The target was a PsbP protein from Weeksellaceae, and the sequence used may represent a single domain of it.

Target sequence: MKKLIRSILLLLLFSFTFYHAQVPRFVKYNVADSGTSLYLPGEPKWETSVSEDKSTIYTTEVNFNNVTYGALVVKLFNPADNIEPVLENYLQYLNMNFFQLTKTTDIGKGHTMEKYPDVKGILEYGENAEGESYTIKCWGNKSYLSVLYIRSKEEVNYNFQEMYFNGFRFP

The starting design was a minibinder of 77 residues: DRKQTLIDFFEQFAMMADPDDDDLEQLIDAMAKKFDWDPDATDEDKEEFKKILRKLLRFLRANPKIKEALRDFFASQ

Folding the sequences together gives this model.
């Protein structure tokens, strides 16, 4: 009896030590046939569809350690003269109809990428009715936009978010 | 703070599988945008610091055992 109890306590101790948070390994993947790429902490499966304006939409979600890393990438049928309003419209639609956010905080417009001077970016935070937090980073140029999101019930490490949000590549 | 910005930079590098030269440049540029430069730092000073970091990242990429040791260090934090 005492030896069995000691063995159970050792198993519990080892189980506790195996619950350390793992650091994701981000690998670059092509977004199907779009010509864009991004980093994800797991292999994506891309779903492809066509919008009413004939734009091609690519979507995936990847889970790592109870955090969802999701992407929506659009190859625009009609190039945008000003991408920022297009990003805002996509984000407004997704917030209501896909993410179903009950509250949002817009942290800022005017985000840029050094490599791509014509790119505009938007960062947003939100929460759904289930208490899941969304951090959302959008990027866009004349021909492409991406909506990158992280969904979690728990706080996500800043460096995981930065690695994900800054990993999108235009053709 | 400067120390934390550099820690974040190396942690992000350690998470990136098989980075190419463009990936290294984007990481350096993102770090440089956030870095707490001395007020009197010139553009030449900033480019010299970026050059040092670029050489270091290329060294770590070429030495996967050292890069993996860096990743293991961050995983233990």
């Amino acid at each position: 009896m005492k030896k069995l109890i000691r063995s159970i306590l050792l198993l519990l101790l080892f189980s506790f030590t195996f619950y350390h948070a793992q650091v994701p390994r981000f690998v670059k993947y092509n977004v199907a046939d779009s010509g864009t790429s991004l980093y994800l902490p797991g292999e994506p499966k891309w779903e492809t569809s066509v919008s009413e304006d004939k734009s091609t939409i690519y979507t995936t979600e990847v889970n790592f350690n109870n955090v969802t890393y999701g992407a929506l990438v659009v190859k625009l049928f009609n190039p945008a003269d000003n991408i920022e309003p297009v990003l805002e419209n996509y984000l407004q639609y997704l917030n209501m109809n896909f993410f179903q956010l009950t509250k949002t905080t817009d942290i800022g417009k005017g985000h840029t990428m050094e490599k791509y001077p014509d790119v505009k970016g938007i960062l947003e935070y939100g929460e759904n009715a289930e208490g899941e937090s969304y951090t959302i980073k959008c990027w866009g140029n004349k021909s492409y936009l991406s909506v990158l999101y992280i969904r979690s019930k728990e706080e996500v490490n800043y460096n995981f978010q930065e690695m994900y949000f800054n990993g999108f590549r235009f053709p | 703070d400067r120390k934390q910005t550099l820690i974040d930079f190396f942690e992000q590098f350690a998470m990136m599988a098989d980075p190419d030269d463009d990936d290294l440049e984007q990481l350096i540029d993102a770090m440089a945008k956030k870095f707490d430069w001395d007020p009197d730092a010139t553009d030449e000073d900033k480019e010299e610091f970026k050059k040092i970091l670029r050489k270091l990242l290329r060294f770590l990429r070429a030495n996967p055992k050292i890069k993996e040791a860096l990743r293991d260090f961050f995983a233990s934090q």

The site brought together distant parts of the target chain: a loop and strand running from Val23 to Lys28, the strand residue Tyr39, a loop around Glu114, and a helix bearing Tyr158, Asn159, Phe160 and Met163, followed by Arg169. All structures and outcomes were computed, with each mutant judged by a model's assessment of its predicted interface and not by experiment. Edits were made only in the binder, each time on the best design so far, termed the current lead.

## Mutant 1: position 22

The first edit was aspartate 22 to glutamine, in helix 2. The aspartate had rested against the target's Lys115 and formed a salt bridge with it. Predicted binding was essentially unchanged, and the starting design was retained. Gln22 hydrogen-bonded to the target's Tyr116, while the binder's Glu25 and Asp29 paired with Lys115, probably compensating for the lost bridge.

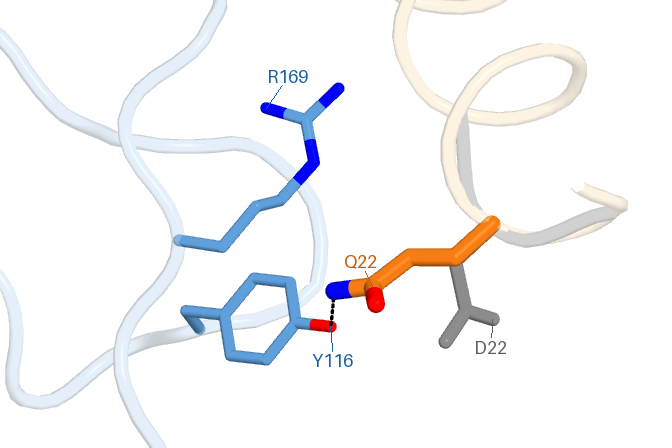
Aspartate 22 to glutamine, with the old side chain in gray, the new one in orange, and target residues Tyr116 and Arg169 in blue. These views use one predicted model apiece and draw its polar contacts as dashes; the description keeps to bonds found in a majority of the models.

## Mutant 2: position 71

Arginine 71 to tyrosine replaced a helix 4 residue that lay against the target's Arg25, another positive charge. Predicted binding was greatly improved, and this mutant became the current lead. Tyr71 packed against the target's Val23 and Arg25 and hydrogen-bonded to the Val23 backbone. The edit probably relieved charge repulsion while supplying a ring and a hydroxyl suited to this loop.

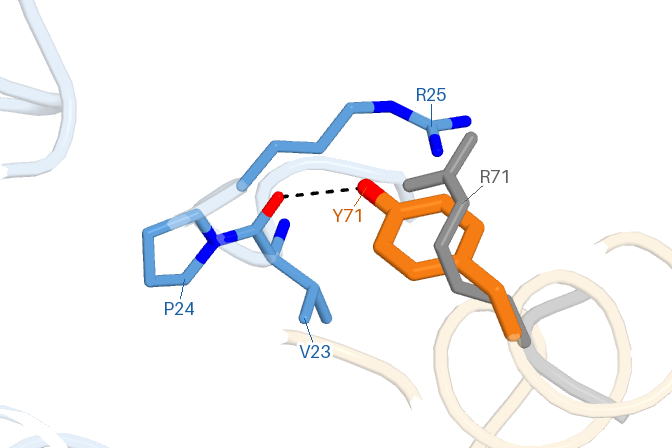
Arginine 71 to tyrosine, with target residues Val23, Pro24 and Arg25.

## Mutant 3: positions 11 and 71

Glutamate 11 to asparagine, in helix 1, was combined with tyrosine 71 to glutamine. On the target, Glu11 had hydrogen-bonded to Asn159, and Tyr71 had engaged Val23 and Arg25. The pair greatly reduced predicted binding and was discarded. Asn11 still touched Asn159 and Gln71 touched Val23, but neither kept its hydrogen bond, and the binder's Glu68 lost its salt bridge to Arg25. These losses may explain the result, although neither edit was isolated.

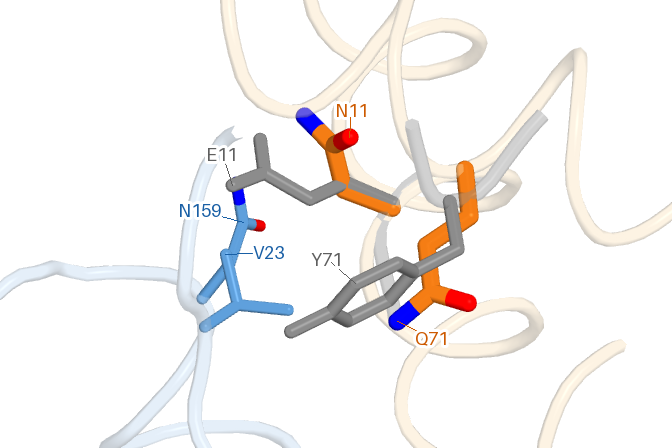
Glutamate 11 to asparagine and tyrosine 71 to glutamine, with target residues Val23 and Asn159.

## Mutant 4: position 75

Alanine 75 to glycine removed a methyl group in helix 4 that sat against the target's Val23. Predicted binding was reduced, so alanine stayed. Gly75 only grazed the target's His20, Ala21 and Val23. The loss of a small hydrophobic contact, and perhaps glycine's weak helix propensity, could account for this.

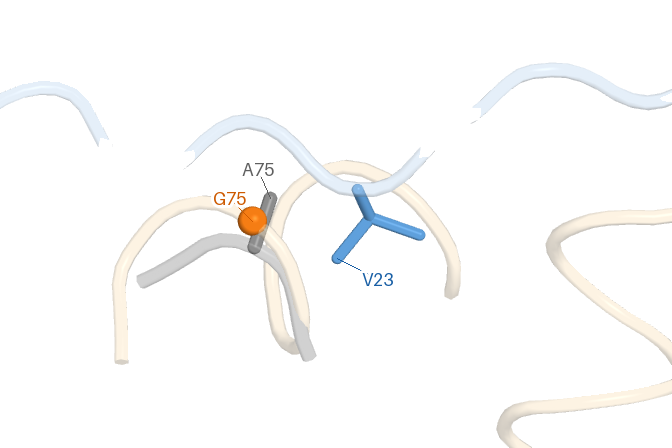
Alanine 75 to glycine, beside the target's Val23.

## Mutant 5: position 33

Lysine 33 to glutamine altered a helix 2 residue that, in the current lead, hydrogen-bonded to the backbone and side chain of the target's Thr112. This left predicted binding about the same, and the edit was not adopted. Gln33 made only glancing contact with Thr112, suggesting that those bonds contributed little.

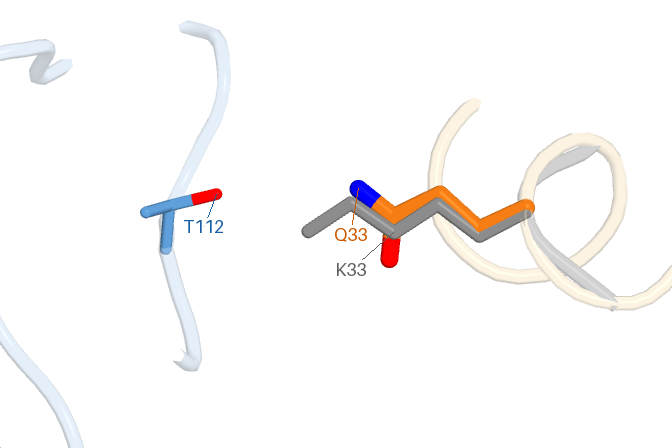
Lysine 33 to glutamine, near the target's Thr112.

## Mutant 6: position 8

In helix 1, aspartate 8 to asparagine neutralized a residue that touched the target's Tyr158 and Asn159 and hydrogen-bonded to the latter. Predicted binding was effectively unchanged, and the current lead stood. Asn8 reproduced these contacts, so shape and polarity apparently mattered more than charge.

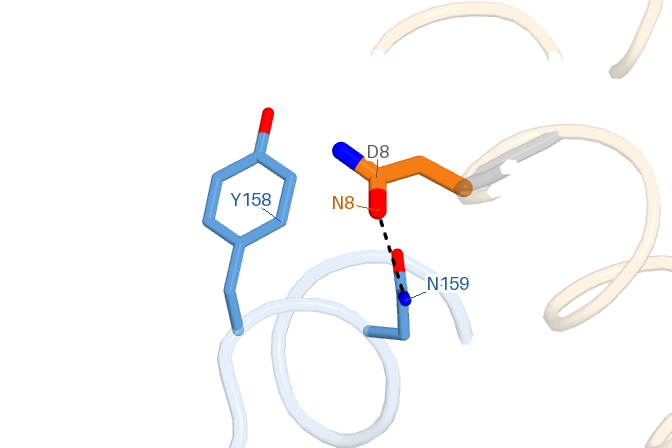
Aspartate 8 to asparagine, with target residues Tyr158 and Asn159.

## Mutant 7: positions 15 and 33

This mutant paired methionine 15 to serine with lysine 33 to tyrosine. Met15, at the end of helix 1, had nestled among the target's Val23, Pro24, Phe26, Asn159 and Phe160, while Lys33 had bonded to Thr112. Predicted binding was sharply reduced, and neither edit was kept. The binder shifted, Ser15 retained only a backbone hydrogen bond with Phe26 and packing against Phe160, and Tyr33 found no stable partner. Serine was plausibly too small and polar for this largely hydrophobic patch, though the tyrosine may have contributed.

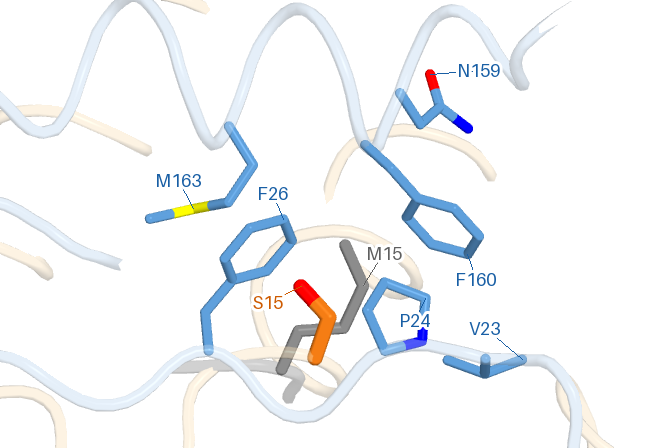
Methionine 15 to serine, among target residues including Val23, Phe26, Asn159 and Phe160.

## Mutant 8: position 12

Glutamine 12 to asparagine shortened a helix 1 side chain that both touched and hydrogen-bonded to the target's Asn159. The edit reduced predicted binding and was dropped. Asn12 kept the bond but not the packing, and the binder shifted, losing the packing of its Asp8 against Tyr158 and its Glu11 against Asn159. Glutamine's extra reach probably let the helix sit more favorably.

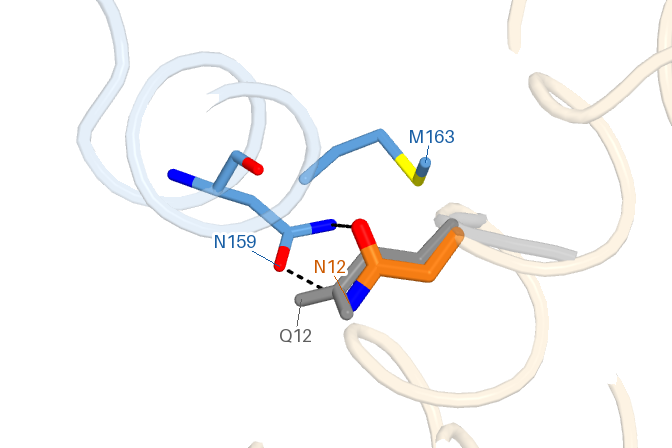
Glutamine 12 to asparagine, with target residues Asn159 and Met163.

## Mutant 9: positions 11 and 71

Glutamate 11 to glutamine accompanied tyrosine 71 to isoleucine. The old residues had hydrogen-bonded to the target's Asn159 and Val23 backbone, respectively. Together the edits greatly reduced predicted binding, and the current lead was retained. Gln11 still bonded to Asn159, but the binder moved: Ile71 met the target's Phe16 and Tyr19, and helix 1 reached the target's Leu11 and Leu12. The salt bridge from the binder's Glu68 to Arg25 disappeared. As in mutant 3, loss of the tyrosine was a plausible but unisolated cause.

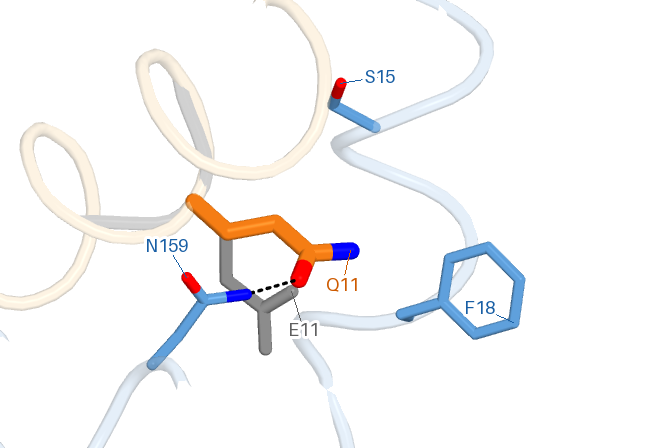
Glutamate 11 to glutamine, with target residues Ser15, Phe18 and Asn159.

## Mutant 10: position 23

The next edit was aspartate 23 to tyrosine, in helix 2. Asp23 had formed salt bridges with the target's Lys28 and Arg169, and had touched and hydrogen-bonded to Tyr39. Predicted binding was much reduced, so the aspartate remained. Tyr23 merely brushed the target's Met163 and Arg169. A bulky neutral ring apparently could not replace a carboxylate between these positive charges.

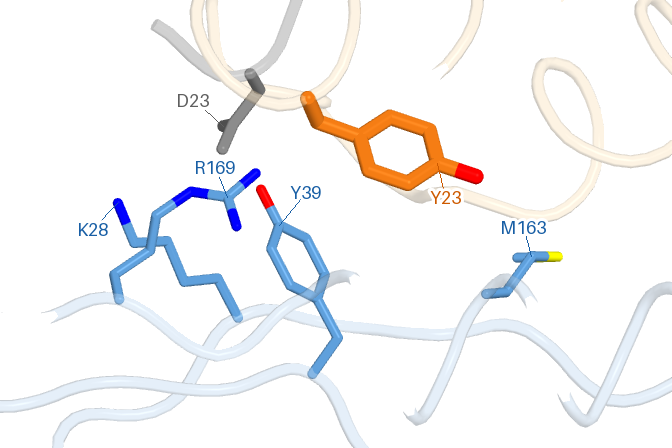
Aspartate 23 to tyrosine, with target residues Lys28, Tyr39, Met163 and Arg169.

## Mutant 11: position 23

Aspartate 23 to leucine replaced the same partner of the target's Lys28, Tyr39 and Arg169. Again predicted binding was greatly reduced, and the edit was rejected. Leu23 did pack against the target's Tyr39, Met163 and Arg169, but made no polar contacts, and the binder's Asp22 lost its bridge to Lys115. Both substitutions thus pointed to a need for negative charge that packing could not meet.

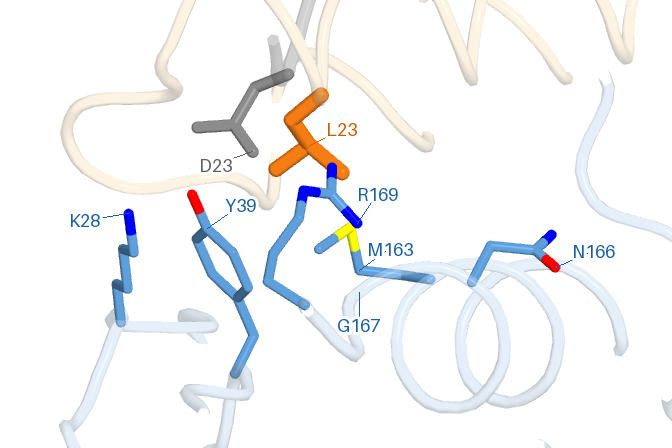
Aspartate 23 to leucine, among target residues including Lys28, Tyr39, Met163 and Arg169.

## Mutant 12: position 29

Aspartate 29 to lysine reversed the charge of a helix 2 residue lying against the target's Glu114. With predicted binding reduced, the current lead was kept. Lys29 touched Glu114 without forming a salt bridge, while the binder's Asp8 lost contact with Tyr158 and its Lys33 stopped bonding to Thr112. The contacts offered no clear explanation, since the Thr112 bonds had seemed dispensable in mutant 5.

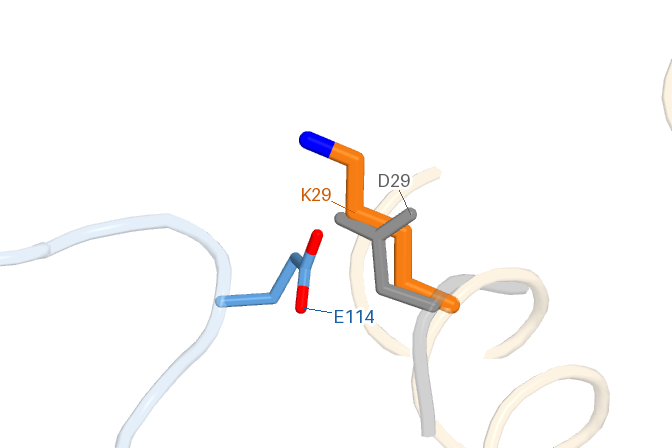
Aspartate 29 to lysine, beside the target's Glu114.

## Mutant 13: position 68

In helix 4, glutamate 68 to arginine changed the salt-bridge partner of the target's Arg25. The reversal greatly reduced predicted binding and was not carried forward. Arg68 made no lasting contact with the target, and the binder's Tyr71 no longer lay against Arg25. The glutamate had probably both attracted Arg25 and held it near the tyrosine ring.

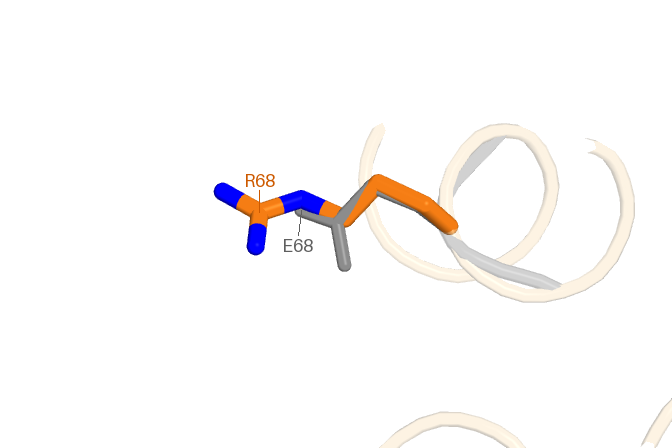
Glutamate 68 to arginine, with no target residue near enough to be drawn.

## Mutant 14: positions 17 and 22

Alanine 17 to tyrosine was made together with aspartate 22 to histidine. Ala17, in the loop after helix 1, had shared a backbone hydrogen bond with the target's Phe26 and touched Val27, while Asp22 had paired with Lys115. Predicted binding was severely reduced, and both edits were discarded. The binder could not be placed reliably, so its new contacts were unknown. Because position 22 had tolerated glutamine, crowding by Tyr17 seemed the likelier cause, but histidine could not be excluded.

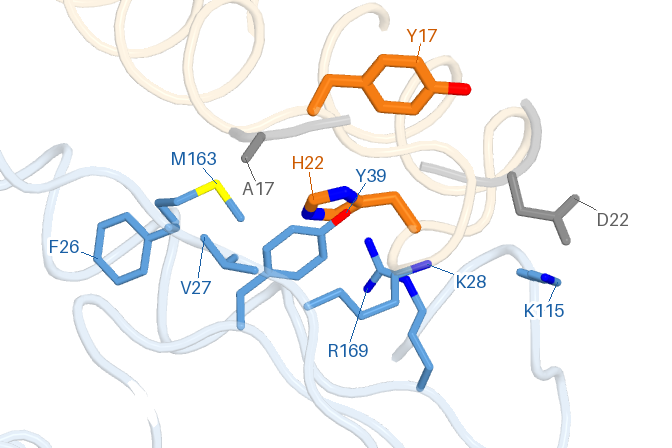
Alanine 17 to tyrosine and aspartate 22 to histidine, overlaid on the current lead's pose, with target residues including Phe26, Val27 and Lys115.

## Mutant 15: positions 15 and 33

This mutant paired methionine 15 to leucine with lysine 33 to glutamine. Met15 had contacted the target's Val23, Pro24, Phe26, Asn159 and Phe160, and Lys33 had bonded to Thr112. Predicted binding improved, and both edits joined Tyr71 in the current lead. Leu15 kept the backbone bond with Phe26 and packed against Asn159 and Phe160. Gln33 bonded to the Thr112 backbone, and the binder's Lys50 gained a salt bridge with the target's Glu114. Since Gln33 alone had made little difference, leucine was probably responsible, alone or in concert with it. Its less flexible side chain may have fitted better despite a narrower footprint.

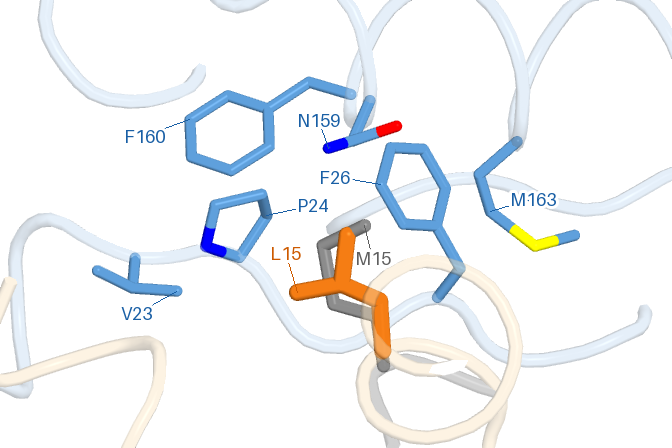
Methionine 15 to leucine, among target residues including Val23, Phe26, Asn159 and Phe160.

## Mutant 16: position 8

Aspartate 8 to asparagine was repeated in this new background, where Asp8 still engaged the target's Tyr158 and Asn159. Once more predicted binding was virtually unchanged, and aspartate was retained. Asn8 preserved the packing and the hydrogen bond to Asn159, supporting the inference that charge mattered little here.

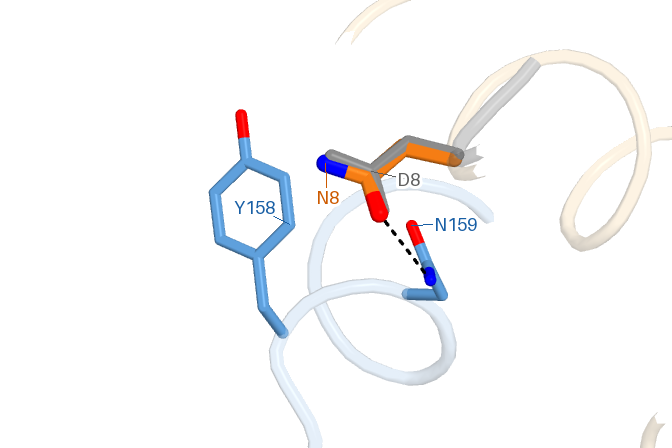
Aspartate 8 to asparagine, beside the target's Tyr158 and Asn159.

## Mutant 17: positions 26 and 29

Glutamine 26 to tryptophan and aspartate 29 to asparagine both fell in helix 2. Gln26 had rested against the target's Arg169, and Asp29 had hydrogen-bonded to the backbone of Glu114 despite their like charges. The combination reduced predicted binding and was set aside. Trp26 lay against the target's Met163 and Asn166, and Asn29 touched Glu114 without the bond. The binder's Gln33 and Lys50 also lost their bonds to Thr112 and Glu114. A looser hold on that loop may have been responsible, but the edits' effects could not be separated.

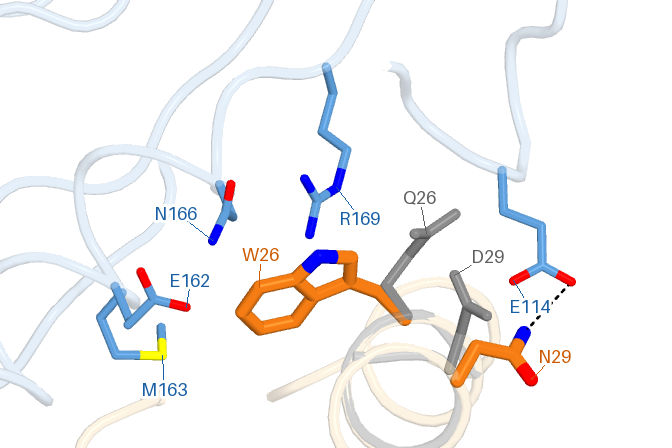
Glutamine 26 to tryptophan and aspartate 29 to asparagine, with target residues including Glu114, Met163, Asn166 and Arg169.

## The resulting design

The best design overall was mutant 15, carrying arginine 71 to tyrosine, methionine 15 to leucine and lysine 33 to glutamine. Its interface was modelled with confidence, and its predicted binding was greatly improved over the start.

Final sequence: DRKQTLIDFFEQFALMADPDDDDLEQLIDAMAQKFDWDPDATDEDKEEFKKILRKLLRFLRANPKIKEALYDFFASQ

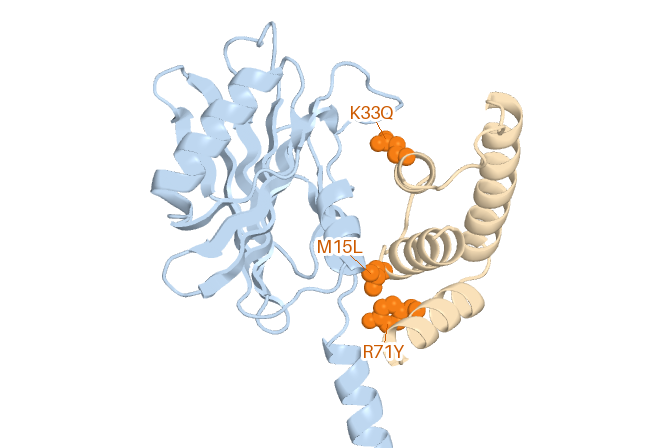
The final complex, with the target in pale blue, the binder in pale orange, and side chains that differ from the start as orange spheres.

The predictions favored a binder that met the target's basic residues with acids: Asp23 against Lys28 and Arg169, and Glu68 against Arg25. Along the target's Val23 loop, they preferred tyrosine at binder position 71 and alanine over glycine at 75. Against the target's Asn159 and Phe160, they favored a hydrophobic residue at 15, probably leucine, and a polar side chain with glutamine's reach at 12. Less direct evidence supported keeping glutamate at 11 and a small residue at 17, where the backbones paired. Binder positions 8, 22 and 33 tolerated neutral amides.

The predictions argued against positive charge facing the target's Arg25, hydrophobic or aromatic replacements for the binder's Asp23, and lysine at 29, even beside an acidic target residue. More tentatively, because they appeared only in combined edits, serine at 15 and large rings at 17 or 26 were also disfavored.